# Fitting an antibody to arsenate reductase

The antibody Fv in this study covered a patch of *Streptomyces* arsenate reductase made of an exposed helix, neighbouring strands and loops rich in arginine. All structures and binding outcomes here were computed by a structure prediction model, and none was measured experimentally.

Target sequence: MEDGFSRTVGGMEIWINPACSKCRSAIELLDAEGADYTVRRYLEDVPSEDEIRDVLERLGLEPWDITRTQEAVAKELGVKEWPRDESSRDRWVKALAEHPKLIQRPIITADDGTAVVGRTDEAVRDAASRVES

Starting antibody: VH: DVQLQESGPSLVKPSQTLSLTCSVTGDLDDDDFFSWIRKFPGNRLEYMGYVDKDGKKGYNPSLKSRISITRDTSKNQYYLDLNSVTTEDTATYYCANLDDDYWGQGTLVTVSA VL: DIVLTQSPATLSVTPGNSVSLSCRASQSVFWFLHWYQQKSHESPRLLIKFVGELASGIPSRFSGSGSGTDFTLSINSVETEDFGMYFCQQPLPSSATFGGGTKLEIK

Modelled complex:
Amino acid sequence: MEDGFSRTVGGMEIWINPACSKCRSAIELLDAEGADYTVRRYLEDVPSEDEIRDVLERLGLEPWDITRTQEAVAKELGVKEWPRDESSRDRWVKALAEHPKLIQRPIITADDGTAVVGRTDEAVRDAASRVES
Amino acid sequence: DVQLQESGPSLVKPSQTLSLTCSVTGDLDDDDFFSWIRKFPGNRLEYMGYVDKDGKKGYNPSLKSRISITRDTSKNQYYLDLNSVTTEDTATYYCANLDDDYWGQGTLVTVSA
Amino acid sequence: DIVLTQSPATLSVTPGNSVSLSCRASQSVFWFLHWYQQKSHESPRLLIKFVGELASGIPSRFSGSGSGTDFTLSINSVETEDFGMYFCQQPLPSSATFGGGTKLEIK
């Protein structure tokens, strides 16, 4: 229990692809807000299925809500034709873990247990405001 | 494969508006943004500004009063308007997707009376 | 506004020697710093992205280093095709800029 407090990296974690301009904008904005955050390059440090499920719960979203369907691999898999229901959820999560390019970014998780998909300045500022610093 | 092609006038008179079009073909990512860059005769590059697929824009502050960058997603076209040009705006103008290193060939625009 | 200051403005080198080019940012650009080469009558070519990642097809004699505000492009054993202009560029959407350039020329 106490290990989580002492080993939790400052207030937020952001999953980024630096080639994505939305990710660079989020970094610039978090830094300007004085937020404590750590960076995860999720294409290199790939999240597990369990990590993806945890993030989805924090987001209040389903895996198809954060799937980039225009990626070449999404077209190869035919994900647009997949059912979007409870019985198919594990299939979508497995696809995101096996093909992290499918994951919409950036994703910002906060110490209060919440998360956002930081594709607007408003979403990023909302995430930063949750961290008292 | 993404291809970019600049088009527009090669000669513009001072005080007029320079208008250029960037035509884009190929598969576009929803993260793609397109920039206008110019190269002056002394080989200096200047970043002019960008527009992304969501319509978010950013302009070089030195140009902010004179520049407009817009897009027409139905045509996959991006536009540069630079108002009130002077001879100091003579340059080769490029459109580019800098993240993926796609550049047009550039178009020389001369501002001369 | 972020200013990128490149030095030296001109660097004369004999082929076979190694050189380093400097780029300094007026405020942190984190690791969002690219290097471009531009030869006469060509569009700029990406050499290095994100400080140290070689772009596709770029020879391993090119390398980059640095972080925050201070960045270096190194060319080990300059070849004749390397002469031209070198620009650093930071791609932060709110303030993207190019440096003033370094001309690499034959000594």
């Amino acid at each position: 229990m106490e290990d989580g407090f002492s080993r939790t990296v400052g207030g937020m974690e952001i999953w980024i692809n630096p080639a994505c301009s939305k990710c660079r904008s989020a970094i610039e904005l978090l830094d300007a807000e004085g937020a404590d955050y750590t960076v995860r390059r999720y294409l290199e440090d790939v999240p597990s299925e369990d990590e993806i499920r945890d993030v989805l719960e924090r987001l209040g979203l389903e895996p198809w809500d954060i799937t980039r369907t225009q990626e070449a691999v999404a077209k190869e898999l035919g994900v647009k034709e997949w059912p979007r229901d409870e019985s198919s959820r594990d299939r979508w999560v497995k696809a995101l873990a096996e093909h992290p390019k499918l994951i919409q970014r950036p994703i910002i998780t906060a110490d209060d247990g919440t998360a956002v998909v930081g594709r607007t300045d408003e979403a990023v500022r909302d995430a930063a405001s949750r961290v008292e610093s | 494969d993404v291809q970019l092609q600049e088009s527009g006038p090669s000669l513009v008179k001072p005080s007029q508006t320079l208008s250029l079009t960037c035509s884009v073909t190929g598969d576009l990512d929803d993260d793609d943004f397109f920039s206008w860059i110019r190269k002056f005769p002394g080989n200096r590059l200047e970043y002019m500004g960008y527009v992304d697929k969501d319509g978010k824009k950013g302009y070089n502050p030195s140009l902010k009063s004179r520049i407009s960058i817009t897009r027409d997603t139905s045509k996959n076209q991006y536009y540069l308007d630079l108002n009130s040009v002077t001879t100091e705006d003579t340059a080769t103008y490029y459109c580019a997707n800098l993240d993926d290193d796609y550049w047009g060939q550039g178009t020389l625009v001369t501002v001369s009376a | 506004d972020i200013v990128l200051t490149q030095s030296p403005a001109t660097l004369s080198v004999t082929p076979g020697n190694s050189v380093s080019l400097s780029c300094r940012a007026s405020q942190s650009v984190f690791w969002f710093l690219h290097w471009y080469q531009q030869k006469s009558h060509e569009s700029p070519r990406l050499l290095i992205k994100f400080v140290g990642e070689l772009a596709s097809g770029i020879p391993s004699r090119f390398s980059g280093s640095g972080s925050g505000t201070d960045f270096t492009l190194s060319i080990n054993s300059v070849e004749t095709e390397d002469f031209g202009m070198y620009f650093c560029q930071q791609p932060l959407p709110s303030s993207a800029t190019f440096g003033g350039g370094t001309k690499l020329e034959i000594k």

The prefixes H: and L: mark the heavy and light chains, each numbered sequentially, and unprefixed residues belong to the target.

At the start, heavy-chain aspartates paired with Lys22, Arg24, Arg68, Arg105 and Arg119, while light-chain aromatic rings covered Ile16, Pro18, Ala19, Ile27 and Val39. Each variant was built on, and compared with, the best design so far, called the reference.

## The aromatic contacts

The first variant combined L:Phe32Trp with L:Pro93Phe, and predicted binding was greatly reduced. L:Phe32 had rested against Arg24 and Ile27, and L:Pro93 against Ser21. The variant could not be placed reliably, so crowding by two larger side chains was only a possible explanation.

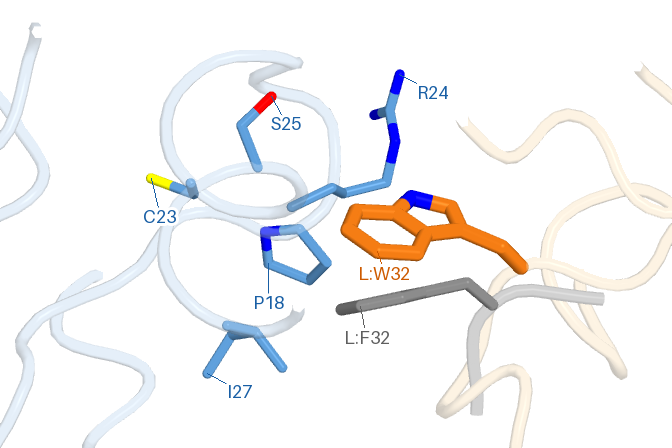
L:Phe32Trp is overlaid on the earlier pose near Pro18, Arg24 and Ile27, with the old side chain gray, the new one orange and target residues blue. The close-ups each come from a single predicted structure, whose polar contacts are dashed; the text counts only contacts that most of the models share.

H:Phe33Asn with L:Phe30Val scored far below the reference. The heavy-chain ring had covered Ser21, and the light-chain ring Ile27 and Asp31. Shrinking both may have removed too much packing surface, although there was again no trustworthy complex to inspect.

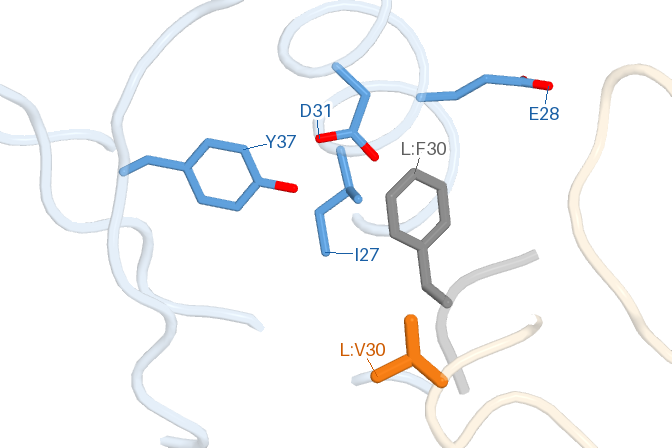
L:Phe30Val is shown beside Ile27, Glu28 and Asp31.

With L:Phe32Glu and L:Phe50Met, predicted affinity was lower. The methionine kept the contacts with Pro18 and Ala19, while the glutamate traded packing on Arg24 and Ile27 for a salt bridge to Arg41. H:Asp29 also lost its bridge to Arg68. The new charge pair apparently did not repay these losses.

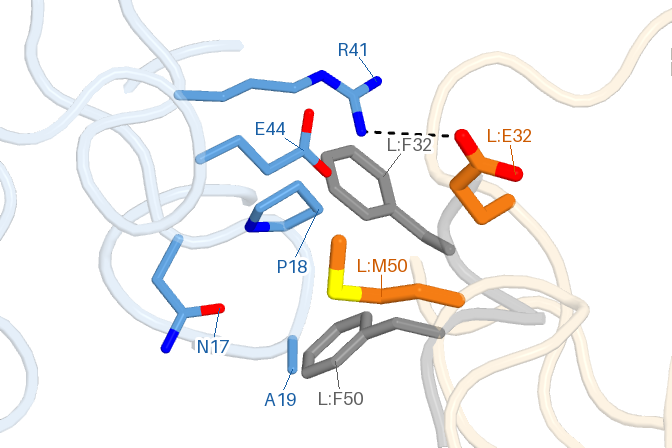
L:Phe32Glu and L:Phe50Met appear near Pro18, Ala19 and Arg41, with the earlier binder overlaid on the new pose.

## Light-chain CDR3 and the helix

L:Ala96Tyr was predicted to be helpful and entered the reference. Alanine had made no consistent contact, whereas tyrosine reached Arg24 and formed a hydrogen bond. Either that bond or the ring's filling of empty space could have explained the gain.

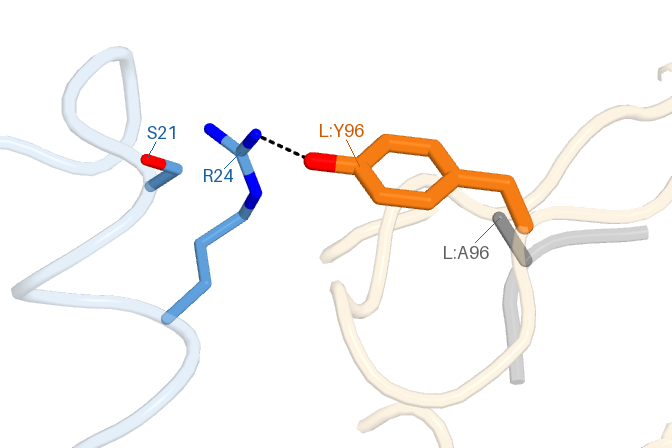
L:Ala96Tyr is shown with Ser21 and Arg24.

H:Asp101Gly with L:Pro91Leu improved predicted binding, and both were kept. Neither H:Asp101 nor its replacement steadily touched the target. The leucine, like the proline, lay against Arg24 and hydrogen-bonded to it through the backbone, while L:Phe30 lost a contact with Glu28. These contacts did not explain the improvement.

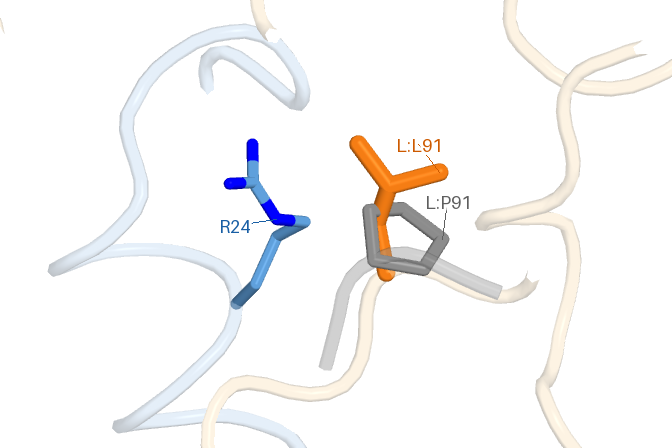
L:Pro91Leu is drawn next to Arg24.

The variant carrying L:Phe30Trp and L:Pro93Leu was predicted to bind much more weakly. In the reference, L:Phe30 met Ile27 and Asp31, and L:Pro93 now sat against Arg24 and Ser25. Added bulk or the loss of proline's rigidity might have disturbed this fit, but no dependable pose emerged.

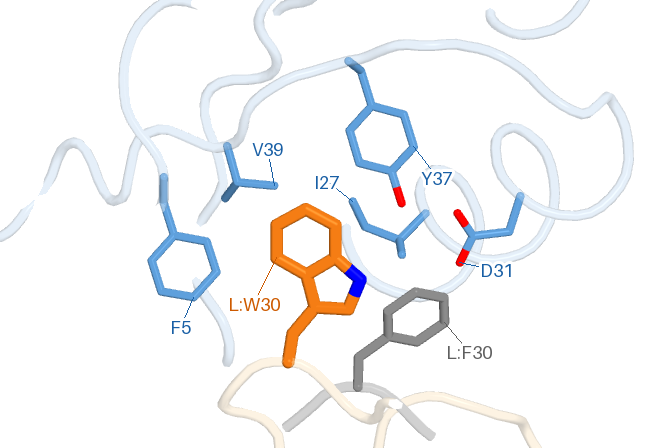
L:Phe30Trp appears among Ile27, Asp31, Tyr37 and Val39.

L:Pro93Tyr alone scored far below the reference. The tyrosine lay on Glu28 instead of Arg24 and Ser25, L:Leu92 moved from Glu28 to Ile27, and L:Tyr96 lost its hydrogen bond. Because proline restricts the backbone, it had probably held this loop in a shape that matched the helix.

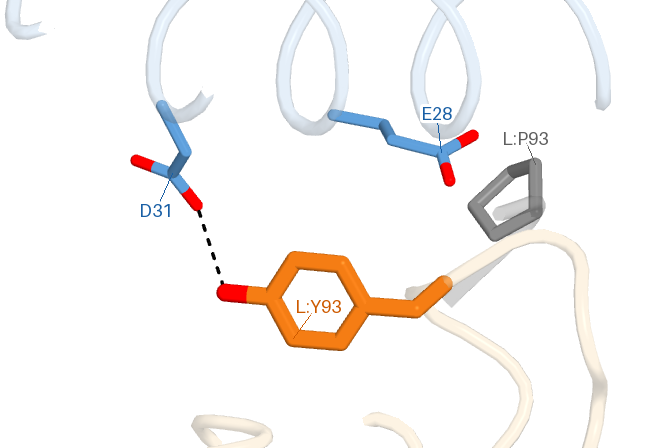
L:Pro93Tyr is shown near Glu28 and Asp31, with the earlier binder overlaid on the new pose.

## The charged contacts and the patch around Pro18

Predicted affinity was higher with H:Asp30Glu and L:Trp31Ile, and both were carried forward. H:Asp30 had by then been touching only Gln70. Glutamate, one carbon longer, kept that contact and recovered the starting design's salt bridge to Arg68. The isoleucine met Pro18 and Arg41, whereas tryptophan had covered Val39. L:Phe30 moved from Ile27 and Asp31 onto Val39, and L:Phe32 gained Ile16. The benefit could have come from the longer reach, the repacking or both.

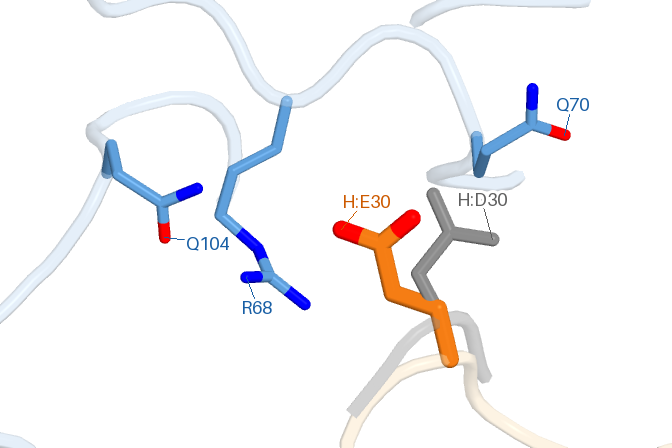
H:Asp30Glu is drawn with Arg68, Gln70 and Gln104.

L:Phe50Val was predicted to be harmful. Valine still touched Pro18 and Ala19, and H:Asp99 even gained a hydrogen bond to the Ser21 backbone, so the contacts gave no clear reason. Perhaps the broad ring covered this nonpolar patch more fully.

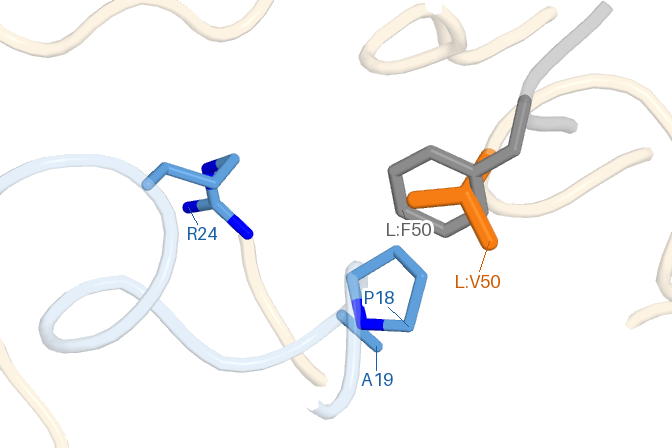
L:Phe50Val appears beside Pro18, Ala19 and Arg24.

Pairing H:Lys56Arg with L:Phe30Val reduced predicted binding. Lysine had formed a salt bridge with Asp121, which arginine only grazed despite having the same charge. The valine left Val39 and merely brushed Ile27 and Asp31. Either loss might have been responsible.

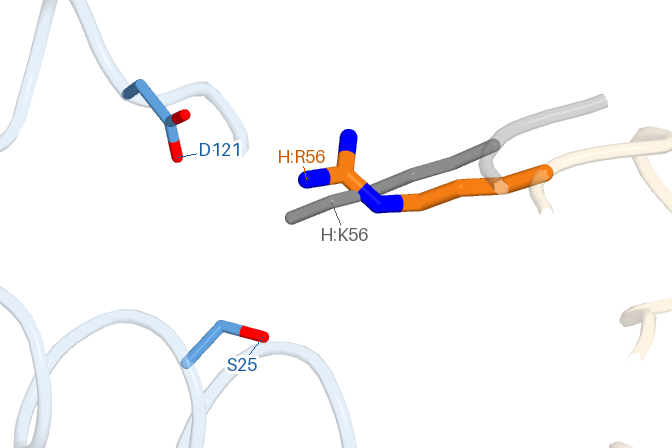
H:Lys56Arg is shown with Ser25 and Asp121.

## Along the helix from Ser21 to Glu28

H:Phe33Ser with L:Leu91Trp gave much lower predicted affinity. The small serine lost the ring's contact with Ser21. Tryptophan preserved leucine's packing and backbone bond with Arg24, though L:Ile31 came away from Pro18. Both an uncovered Ser21 and excess bulk near Arg24 were plausible causes.

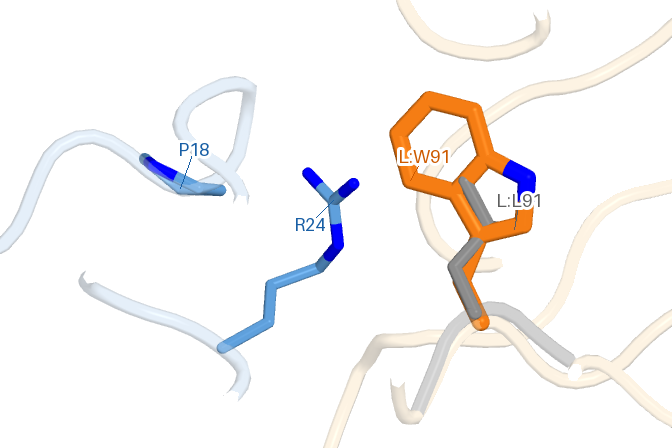
L:Leu91Trp is drawn near Pro18 and Arg24.

L:Leu92Phe and L:Pro93Ser together were predicted to be very harmful. Phenylalanine extended leucine's contact with Glu28 to Ile27 and Asp31, but serine gave up Arg24 and Ser25 and scarcely reached Glu28. L:Ser94 lost its hydrogen bond to Glu28, and L:Phe30 left Val39. This again suggested a loop that depended on its proline.

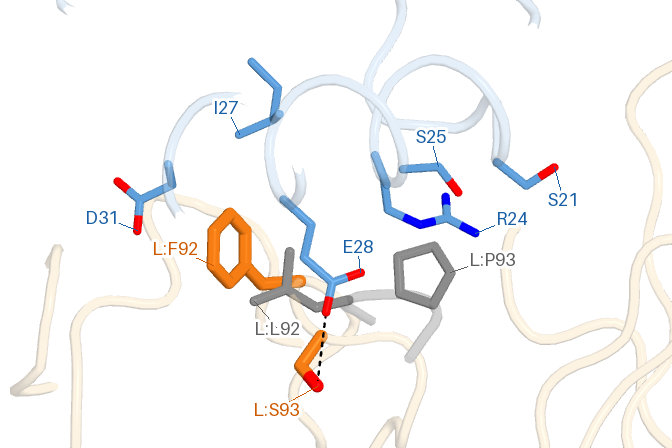
L:Leu92Phe and L:Pro93Ser appear alongside Arg24, Ser25, Ile27 and Glu28.

After L:Phe32Leu and L:Tyr96Phe, predicted binding was sharply reduced. L:Phe32 had spanned Ile16, Pro18, Arg24 and Ile27, and leucine lost both isoleucines. L:Phe96, lacking the hydroxyl, made no hydrogen bond to Arg24. This variant alone could not separate the two losses.

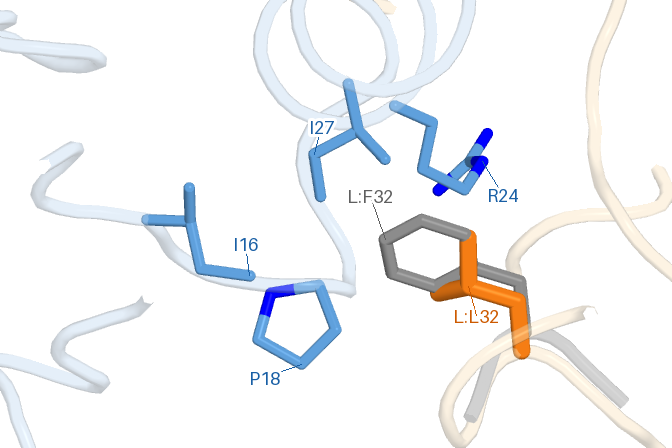
L:Phe32Leu is shown among Ile16, Pro18, Arg24 and Ile27.

The variant with H:Lys56Asn and L:Pro93Thr was predicted to bind more weakly. Neither new residue held a steady contact, so the Asp121 bridge and the proline's packing on Arg24 and Ser25 disappeared. The antibody shifted, and H:Asp52 and H:Asp54 parted from Lys22. A new bridge from H:Asp29 to Arg105 apparently fell short of compensating.

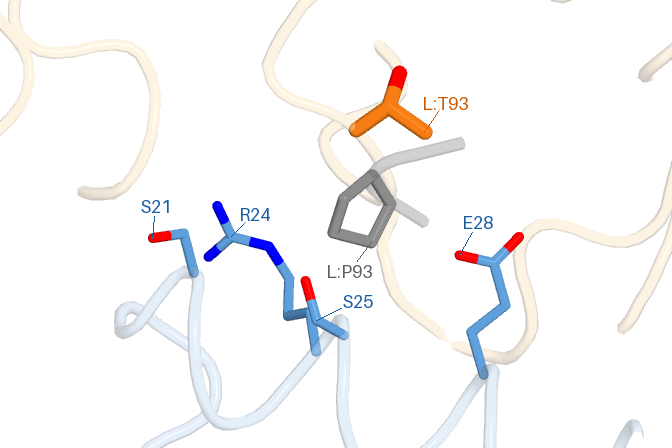
L:Pro93Thr is drawn with Ser21, Arg24, Ser25 and Glu28.

H:Phe33Leu with L:Tyr96Phe left predicted binding essentially unchanged, and the reference stayed. Leucine still covered Ser21, while L:Phe96 only skimmed Arg24. Lys22 exchanged H:Asp52 and H:Asp54 for H:Asp31, and H:Asp29 gained Arg105. The tyrosine's hydrogen bond thus seemed dispensable here, pointing to L:Phe32Leu as the likelier cause of the earlier sharp drop, although the new contacts may have masked a cost.

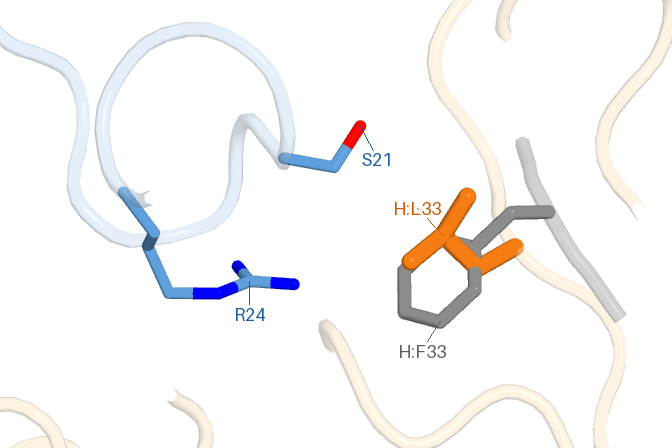
H:Phe33Leu appears next to Ser21 and Arg24.

## The whole interface

The best design carried L:Ala96Tyr, H:Asp101Gly, L:Pro91Leu, H:Asp30Glu and L:Trp31Ile. It scored far above the start, and its interface was predicted with confidence.

Final antibody: VH: DVQLQESGPSLVKPSQTLSLTCSVTGDLDEDDFFSWIRKFPGNRLEYMGYVDKDGKKGYNPSLKSRISITRDTSKNQYYLDLNSVTTEDTATYYCANLDDGYWGQGTLVTVSA VL: DIVLTQSPATLSVTPGNSVSLSCRASQSVFIFLHWYQQKSHESPRLLIKFVGELASGIPSRFSGSGSGTDFTLSINSVETEDFGMYFCQQLLPSSYTFGGGTKLEIK

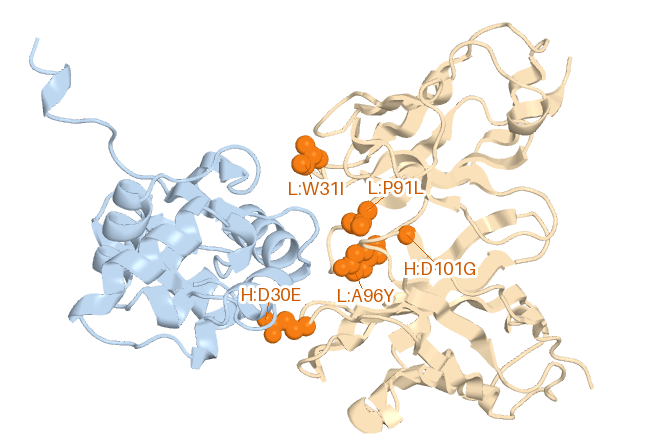
The final complex is shown with the target pale blue, the binder pale orange and side chains that differ from the start as orange spheres.

On the heavy chain, the predictions favored a design with acidic residues at H:29 to H:31 facing Arg68, Arg105 and Arg119, aspartates facing Lys22 and Arg24, and H:Lys56 opposite Asp121. Most of those acids were never varied. A sizeable nonpolar residue at H:33, phenylalanine or leucine, appeared to suit Ser21.

On the light chain, they favored phenylalanines at L:30, L:32 and L:50, with L:Ile31, over the nonpolar patch. Around Arg24 they favored L:Leu91, L:Pro93 and an aromatic ring at L:96. They argued against shrinking those three phenylalanines, enlarging L:30 or L:32 to tryptophan, or making H:33 small and polar, though most of that evidence came from paired changes. The most consistent warning concerned L:Pro93: every variant that replaced it had lower predicted affinity.